A binding site that mixes oily side chains with charged ones poses a chemical problem: the partner must cover the nonpolar surface without cutting the charges off from both water and a counter-ion. The site here lay on methyl-CpG-binding domain-containing protein 4 of flowering plants (Mesangiospermae), and the partner was a 71-residue minibinder. All structures were modelled, and each effect on binding was a computational verdict on the predicted interface, not a measurement.

Target sequence: MEKTKGKKRKSALVRSSIGAYAVQCEACLKWRLIDTEEEYEEIRCRFIEEPFVCSKKADVSCEDPTDIEYDATRTWAADRPNVPKTPKGFQRDLVLRKDFSKMDAYYITPTGKKVRALSEIAAYLSSNPDCKDLSPSDFNFTVPKIMADTIPAHIERKVSTSGSNKKRKKSGKGDE

Starting binder: SLEEAFLEYLRKVLRKKGSEINIYRDDDGRLVVEIVIPPDSKFTEEEIERFARNQVEYVLDQDPRVIVRRQ

In silico complex, binder last:
């Protein structure tokens, strides 16, 4: 379910900021790395109906050691199960802002056009007969949630860093 | 609703691990997830708490009270 970003670099100018894809096994709770975005999206889009287990990966079982641990050695972005698979010929890019505050989503069309909203998708589909089997509902700009406890400590946040989002999670230690 | 479907999914996952689970809202409307794991569970209380908390926080965007104990 969660995405993992590797070492922080400035390479996000054109391409996705996602360095690795990971899914958690329902049975053993270990995290498994998934080789491709396409394979990851297959798992994500059916997650509730068909939860991931280690044996869905070839030659992997719950007896194998975990591929990766959830911790702050990487920044984790928790994905949502309701985001559809990226249509064939399109690319969905997620770009992490330099202050780690959020990601931005966009699609690259088969013609190379960068689109940032469903209205632009609708316009593209209307003018491209090769896409007649697609609709705006096949696209979703919802972004993963950046897990605050995995943001590198040296990252300088906006001056109002006492944002309520972080306080809700940590307020008073009493929430566990 | 989506919340009801997800919470039933969460119950199913935890019950498959031999756990008892009770989910309700307290007087302030906060979601409370109480889990009792079996004495021979291979999972620690911390692992189960983190799993349940993360699931609710990520899928429902809520701040649950998660209480886990071993039978």
């Amino acid at each position: 379910m969660e995405k993992t970003k590797g070492k922080k670099r400035k390479s996000a100018l054109v391409r996705s900021s996602i360095g690795a894809y990971a899914v958690q096994c329902e049975a053993c709770l270990k995290w498994r790395l998934i080789d491709t975005e396409e394979e990851y999206e297959e798992i994500r889009c059916r997650f509730i109906e068909e939860p991931f287990v280690c044996s869905k990966k070839a030659d992997v079982s719950c007896e194998d050691p975990t591929d990766i641990e959830y911790d702050a050695t990487r920044t984790w972005a928790a994905d949502r199960p309701n985001v559809p698979k990226t249509p064939k010929g399109f690319q969905r890019d997620l770009v992490l802002r330099k202050d780690f505050s959020k990601m931005d989503a966009y699609y690259i069309t088969p013609t190379g056009k960068k689109v940032r909203a469903l209205s632009e998708i609708a316009a593209y589909l209307s003018s491209n007969p090769d896409c007649k089997d697609l609709s705006p509902s096949d696209f979703n700009f919802t972004v993963p949630k950046i897990m605050a406890d995995t943001i590198p400590a040296h990252i300088e946040r906006k001056v109002s860093t006492s944002g309520s989002n972080k306080k809700r999670k940590k307020s008073g230690k009493g929430d566990e | 609703s989506l919340e009801e479907a997800f919470l039933e999914y969460l119950r199913k996952v935890l019950r498959k691990k031999g756990s008892e689970i009770n989910i309700y809202r307290d007087d302030d409307g906060r979601l409370v997830v109480e889990i009792v794991i079996p004495p021979d569970s291979k999972f620690t209380e911390e692992e189960i708490e983190r799993f349940a908390r993360n699931q609710v926080e990520y899928v429902l965007d809520q701040d649950p009270r998660v209480i886990v104990r071993r039978q």

At the outset, the binder's first helix faced the target's Glu26, Leu29, Phe47 and Pro51. Binder Phe43, in a loop, lay against target Cys28 and Leu29, while the second helix reached target Gln24, Leu29, Ala78 and Met147. Each mutant was compared with the parent sequence, meaning the best design up to that point.

## Mutant 1: positions 13, 53 and 61

V13K + R53K + D61E was expected to reduce affinity sharply. Binder Val13 had rested on target Glu26, Asp61 had grazed target Lys145, and Arg53 had no stable partner. A lysine near Glu26 might have formed an ion pair, but the mutant could not be placed reliably on the target, so the cause remained unclear.

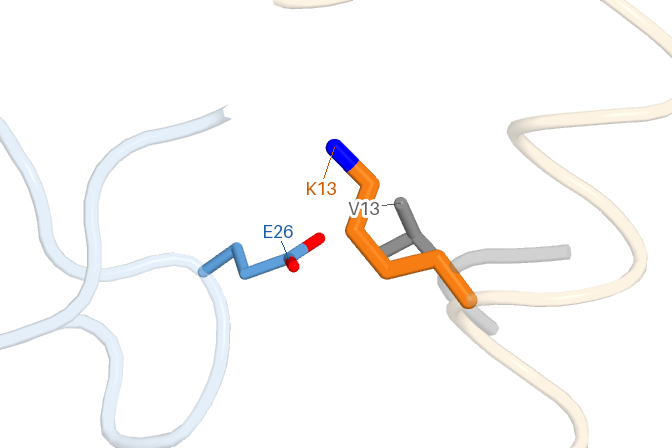
V13K beside target Glu26, with the old side chain in gray, the new one in orange and target residues in blue. Only one of the repeated predictions is pictured each time, with dashes for its possible hydrogen bonds; some don't hold up in repeat predictions, and the text doesn't count them.

## Mutant 2: positions 16 and 51

K16H + F51Y was favored by the calculation and became the parent sequence. At binder position 16, a salt bridge to target Glu26 gave way to a hydrogen bond from histidine. Binder Tyr51 covered target Gln24 and Leu29 as phenylalanine had. A ring bearing a hydroxyl plausibly suited this half-polar patch, although neither swap was tested alone.

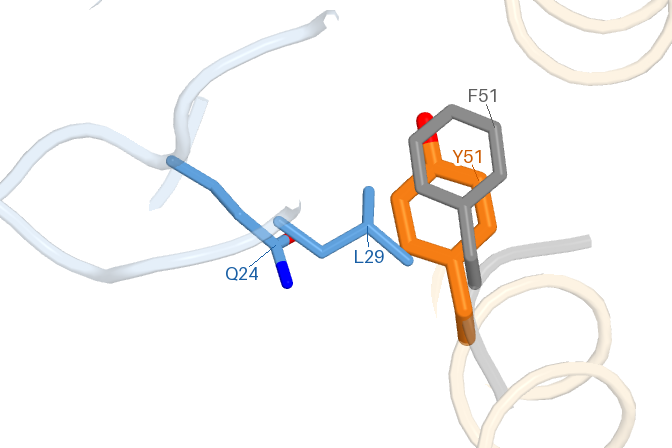
F51Y next to target Gln24 and Leu29.

## Mutant 3: positions 9, 13 and 54

Y9F + V13I + N54S left computed binding essentially unchanged, and the parent sequence stayed. Binder Phe9 kept the tyrosine's contacts with target Phe47, Ile48 and Pro51 and added Glu26, while Ile13 extended to target Pro51. As the binder shifted, its Tyr51 gained a hydrogen bond to Glu26. However, Ser54 lost the asparagine's contact with target Met147, and binder Lys17 left target Leu29. Gains and losses may have cancelled.

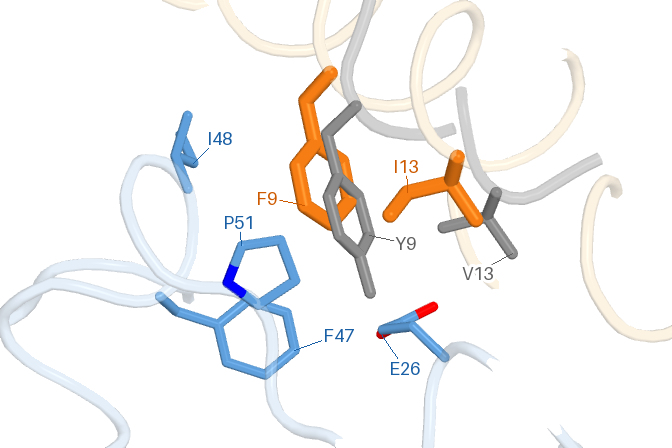
Y9F and V13I with target Glu26, Phe47, Ile48 and Pro51.

## Mutant 4: positions 46 and 55

E46R + Q55M ranked far lower. Binder residue 46 had no lasting contact with either charge. Residue 55 exchanged a faint touch on target Gln24 for equally faint ones on Met1 and Phe47. Such small differences did not explain so large a drop.

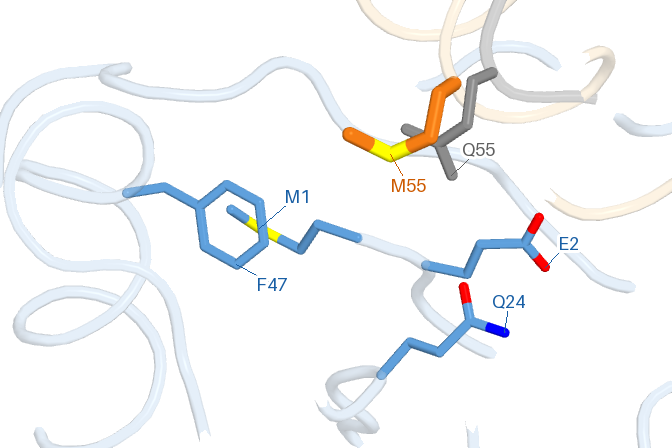
Q55M among target Met1, Glu2, Gln24 and Phe47.

## Mutant 5: positions 5 and 59

With A5Q + V59Y, computed binding went down steeply. Binder Ala5 had brushed target Ile48, whereas glutamine found no steady partner. Binder Val59 had lain on target Pro81, with its backbone hydrogen-bonded to Arg80. In a shifted pose, Tyr59 touched Ile48 and Pro81 but lacked that bond, a possible cost that could not be assigned to either swap.

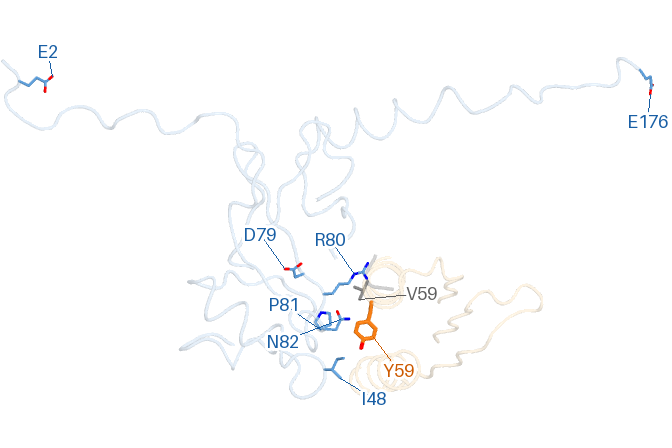
V59Y near target Ile48, Asp79, Arg80, Pro81 and Asn82.

## Mutant 6: positions 2, 43 and 57

L2F + F43N + E57S was strongly disfavored. Binder Phe2 settled on target Arg80 and Pro81, where leucine had only skimmed Ile48 and Asn82, and Ser57 gave up a marginal contact with target Lys145. Small, polar Asn43 hardly reached target Leu29, whereas phenylalanine had covered both it and Cys28. Binder Lys17 also lost its hydrogen bond to the target's Glu26 backbone. Uncovering the nonpolar patch was a likely contributor.

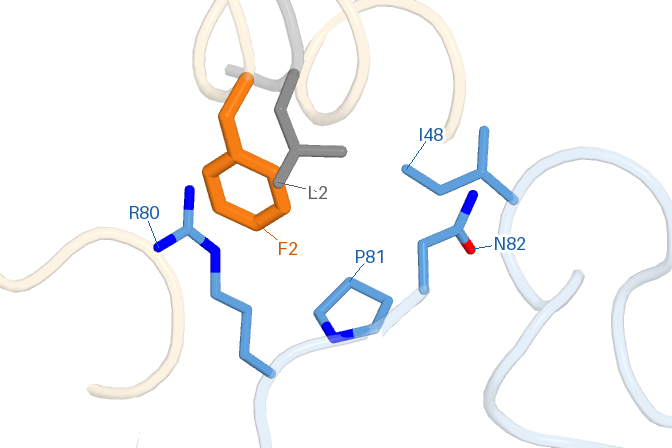
L2F with target Ile48, Arg80, Pro81 and Asn82.

## Mutant 7: positions 57 and 63

E57Q + D63S was expected to reduce affinity. Binder residue 57 stayed at the fringe, grazing target Lys145 and now Met147, and residue 63 had no stable contact before or after. The pose moved. Removing two negative charges may have weakened attraction to a lysine-rich target, but the direct contacts offered little explanation.

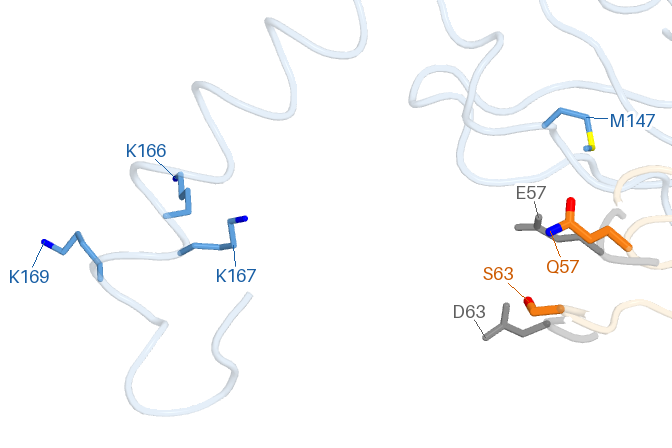
E57Q and D63S with target Met147, Lys166, Lys167 and Lys169.

## Mutant 8: positions 13 and 43

V13A + F43R ranked much lower. No dependable binding arrangement emerged, so only the old contacts could be read. Alanine offered less surface than binder Val13 had presented to target Glu26, and arginine put a charge where binder Phe43 had covered target Cys28 and Leu29. Either could have undermined the fit.

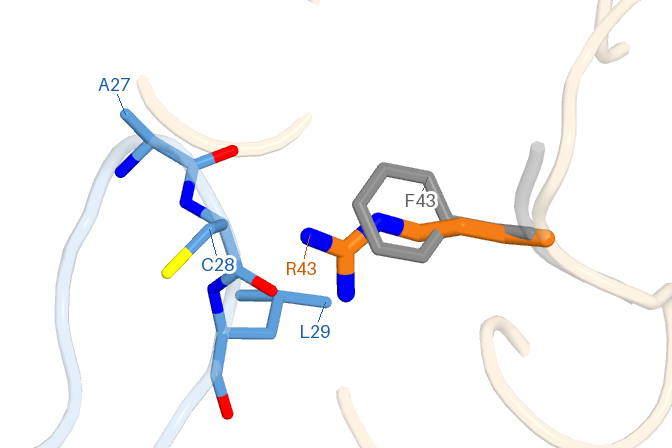
F43R, overlaid on the earlier design's pose, with target Ala27, Cys28 and Leu29.

## Mutant 9: positions 9, 59 and 61

Y9K + V59Y + D61W was expected to enhance affinity, and all three swaps were carried forward. Binder Lys9 retained the tyrosine's contacts with target Ile48 and Pro51, left Phe47, and formed a salt bridge to Glu26. Lysine's hydrocarbon stem and charged tip appeared well matched to this boundary.

Binder Tyr59 lay on target Ala78 and Pro81, without the backbone bond to Arg80. Trp61 traded the aspartate's salt bridge with target Lys145 for packing against Lys145 and Arg80, whose long side chains can lie along an indole ring. In the new pose, binder Tyr51 hydrogen-bonded to Glu26 and Lys17 left target Leu29. V59Y had also been part of mutant 5, so its effect could not be judged apart from its companions.

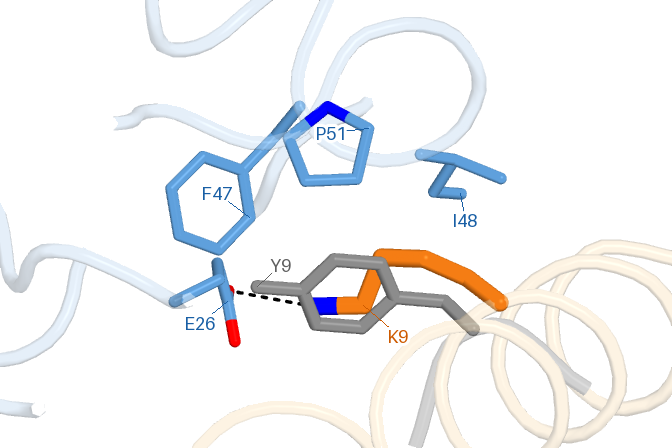
Y9K with target Glu26, Phe47, Ile48 and Pro51.

## Mutant 10: positions 6 and 51

F6E + Y51N was heavily disfavored by the calculation. Binder Phe6 had contacted target Ile48, and Tyr51 had covered target Leu29 and Glu26 while hydrogen-bonding to the latter. The mutant had no trustworthy pose. Both swaps replaced a ring with a smaller, more polar group, probably a poor match for the target's aliphatic side chains.

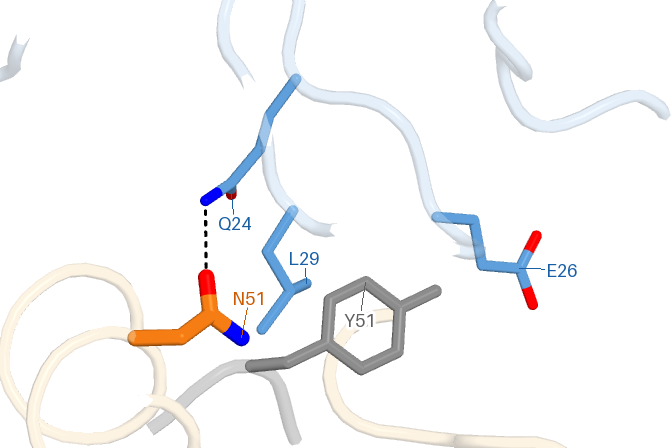
Y51N beside target Gln24, Glu26 and Leu29.

## Mutant 11: positions 6 and 12

Computed binding went up with F6I + K12R, which became the parent sequence. Binder Ile6 touched both target Phe47 and Ile48, where phenylalanine had reached only Ile48. Unlike the unengaged lysine, Arg12 formed a salt bridge with target Glu26 and a hydrogen bond to the Ile48 backbone, as its branched, donor-rich tip allowed.

The binder also shifted. Its Lys17, Arg50 and Asn54 met target Leu29, Tyr70 and Met147, respectively, while its Lys9 left Pro51 and its Tyr51 left Glu26. The gain may therefore have been spread across the interface.

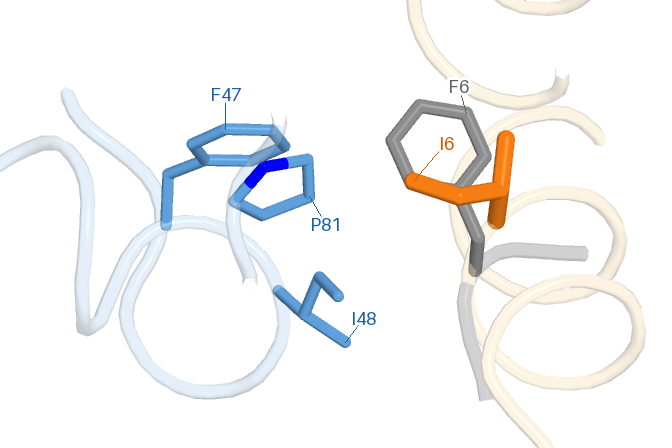
F6I with target Phe47, Ile48 and Pro81.

## Mutant 12: positions 12, 54 and 59

R12F + N54E + Y59Q was expected to reduce affinity greatly. Binder Phe12 made none of the arginine's contacts, and Glu54 left target Met147 to hydrogen-bond with Tyr70. Gln59 kept the target's Pro81 and the backbone bond to Arg80, which the parent had regained, but lost Phe47 and Asp79. Binder Tyr58 also lost its hydrogen bond to the target's Ala148 backbone. The new bond to Tyr70, and Lys9's return to target Pro51, apparently could not offset these losses.

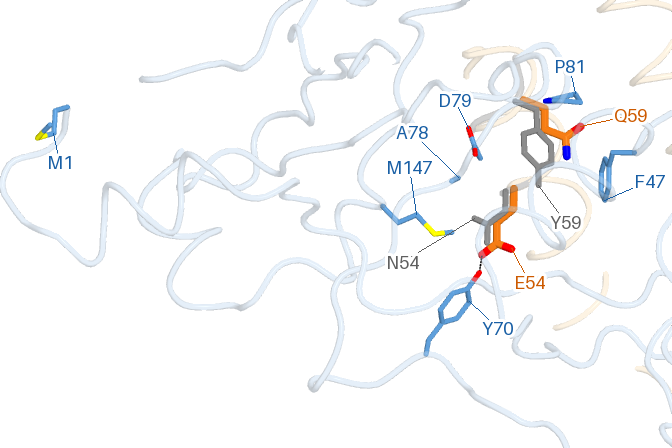
Y59Q and N54E among target Phe47, Tyr70, Asp79, Pro81 and Met147.

## Mutant 13: positions 5, 12 and 59

A5K + R12K + Y59I ranked about level with the parent sequence, which was retained. Binder Lys5 touched target Ile48 as alanine had, Lys12 lost the arginine's bonds, and Ile59 kept only target Arg80 and Pro81. A shift in pose may have compensated: binder Leu2 met target Arg80, Arg50 hydrogen-bonded to Tyr70, and Tyr58 reached Ile146. Neither Arg12 nor Tyr59 thus seemed indispensable.

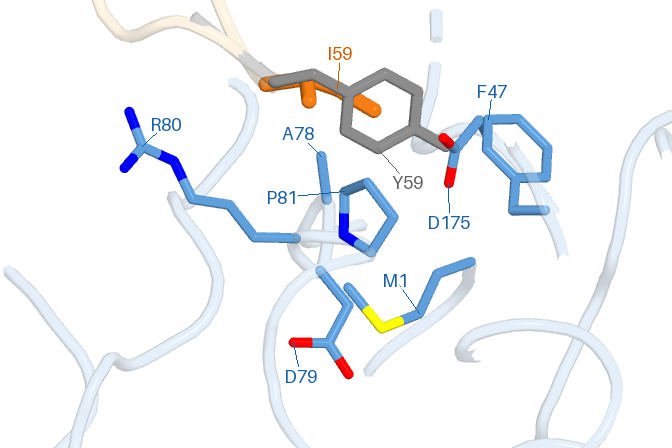
Y59I near target Phe47, Ala78, Asp79, Arg80 and Pro81.

## Mutant 14: positions 46, 54 and 55

E46R + N54V + Q55M ranked higher and became the parent sequence. Binder Arg46 still had no steady partner, and Val54 touched target Met147 more lightly than asparagine had. Met55, replacing a glutamine that grazed target Gln24, now lay against Phe47, a good chemical match for a flexible thioether. Binder Lys9 gained a hydrogen bond to the Phe47 backbone and Leu2 reached target Asn82, while Arg12 lost its bond to Ile48 and Tyr51 left Gln24.

Two of these swaps had ranked far lower as mutant 4. The reversal could have come from N54V, from the intervening changes, or from both.

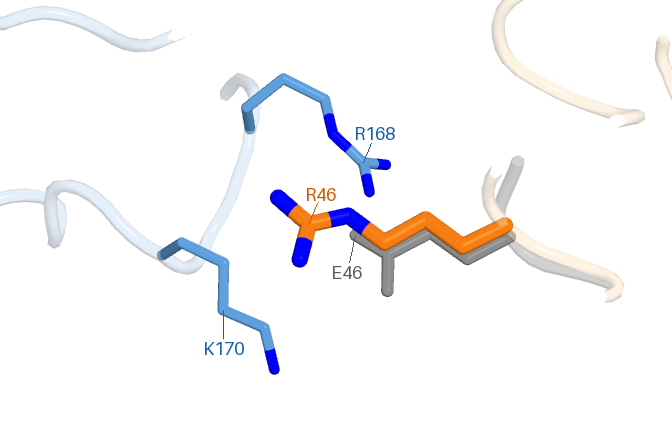
E46R with target Arg168 and Lys170.

## Mutant 15: positions 17 and 43

K17E + F43W was disfavored. Binder Trp43 covered target Cys28 and Leu29 just as phenylalanine had. Binder Lys17 had lain along Leu29 and donated hydrogen bonds to the target backbone at Glu26 and Ala27, whereas glutamate, unable to donate, made no stable contact. That loss was the likelier cause, despite added packing by binder Lys9 and Tyr59.

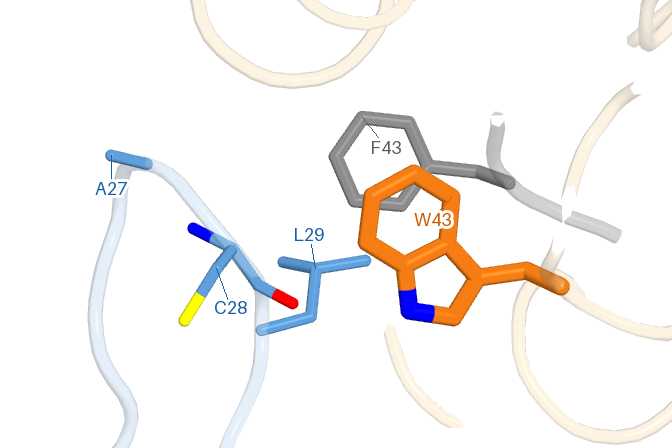
F43W against target Ala27, Cys28 and Leu29.

## Mutant 16: positions 9 and 59

K9Y + Y59L sent computed binding far down. Binder Tyr9 contacted target Phe47, Ile48 and Pro51 but lacked the lysine's salt bridge to Glu26 and hydrogen bond to Phe47. Leu59 retained only Phe47, losing target Met1, Ala78, Arg80 and Pro81. As the pose changed, binder Leu2, Ala5 and Ile6 also lost contacts, which a new salt bridge from binder Glu57 to target Lys145 seemingly could not replace.

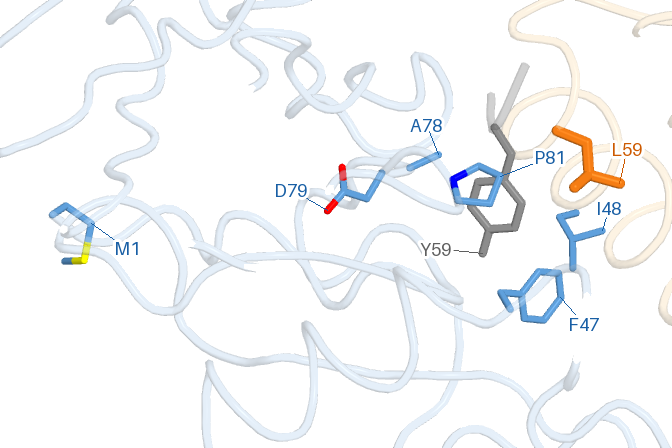
Y59L among target Met1, Phe47, Ala78 and Pro81.

## The resulting design

Mutant 14 was the best overall. It ranked far above the starting binder, had a confidently predicted interface, and carried F6I + Y9K + K12R + K16H + E46R + F51Y + N54V + Q55M + V59Y + D61W.

Final binder: SLEEAILEKLRRVLRHKGSEINIYRDDDGRLVVEIVIPPDSKFTEREIERYARVMVEYYLWQDPRVIVRRQ

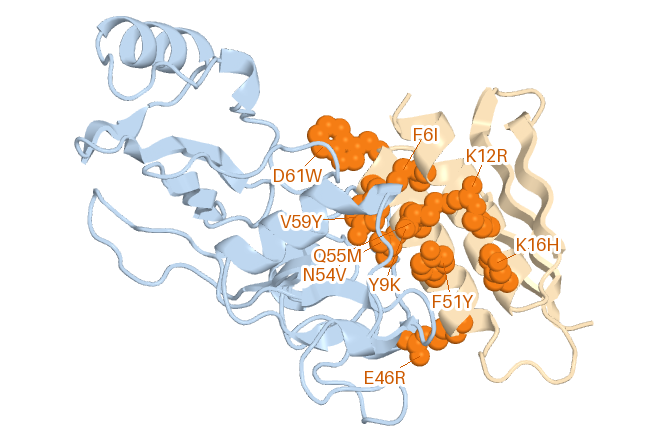
The final complex, with the target in pale blue, the binder in pale orange and side chains that differ from the start as orange spheres.

## What the predictions favored

Because swaps always came in groups, these preferences were inferences. The predictions favored nonpolar cover for target Phe47 and Ile48, supplied by binder Ala5, Ile6, Met55 and Tyr59, with the last extending to Ala78 and Pro81. They favored aromatic rings at binder positions 43 and 51 over the target's Cys28 and Leu29 patch. Around target Glu26, the preferred arrangement was a compact hydrophobe at binder position 13 and lysines at 9 and 17, for the carboxylate and nearby backbone, respectively.

Binder Trp61 lay against target Arg80, Thr142 and Lys145. Two residues that were never varied completed the interface: binder Tyr58 engaged target Lys145, Met147 and the Ala148 backbone, and binder Arg50 engaged target Tyr70 and Asp149.

The calculation disfavored mutants with polar replacements for the rings at binder positions 43 and 51, an acid at 6 or 17, or lysine or alanine at 13. Position 59 depended on context, so a swap there was best judged together with its neighbors and the pose they produced.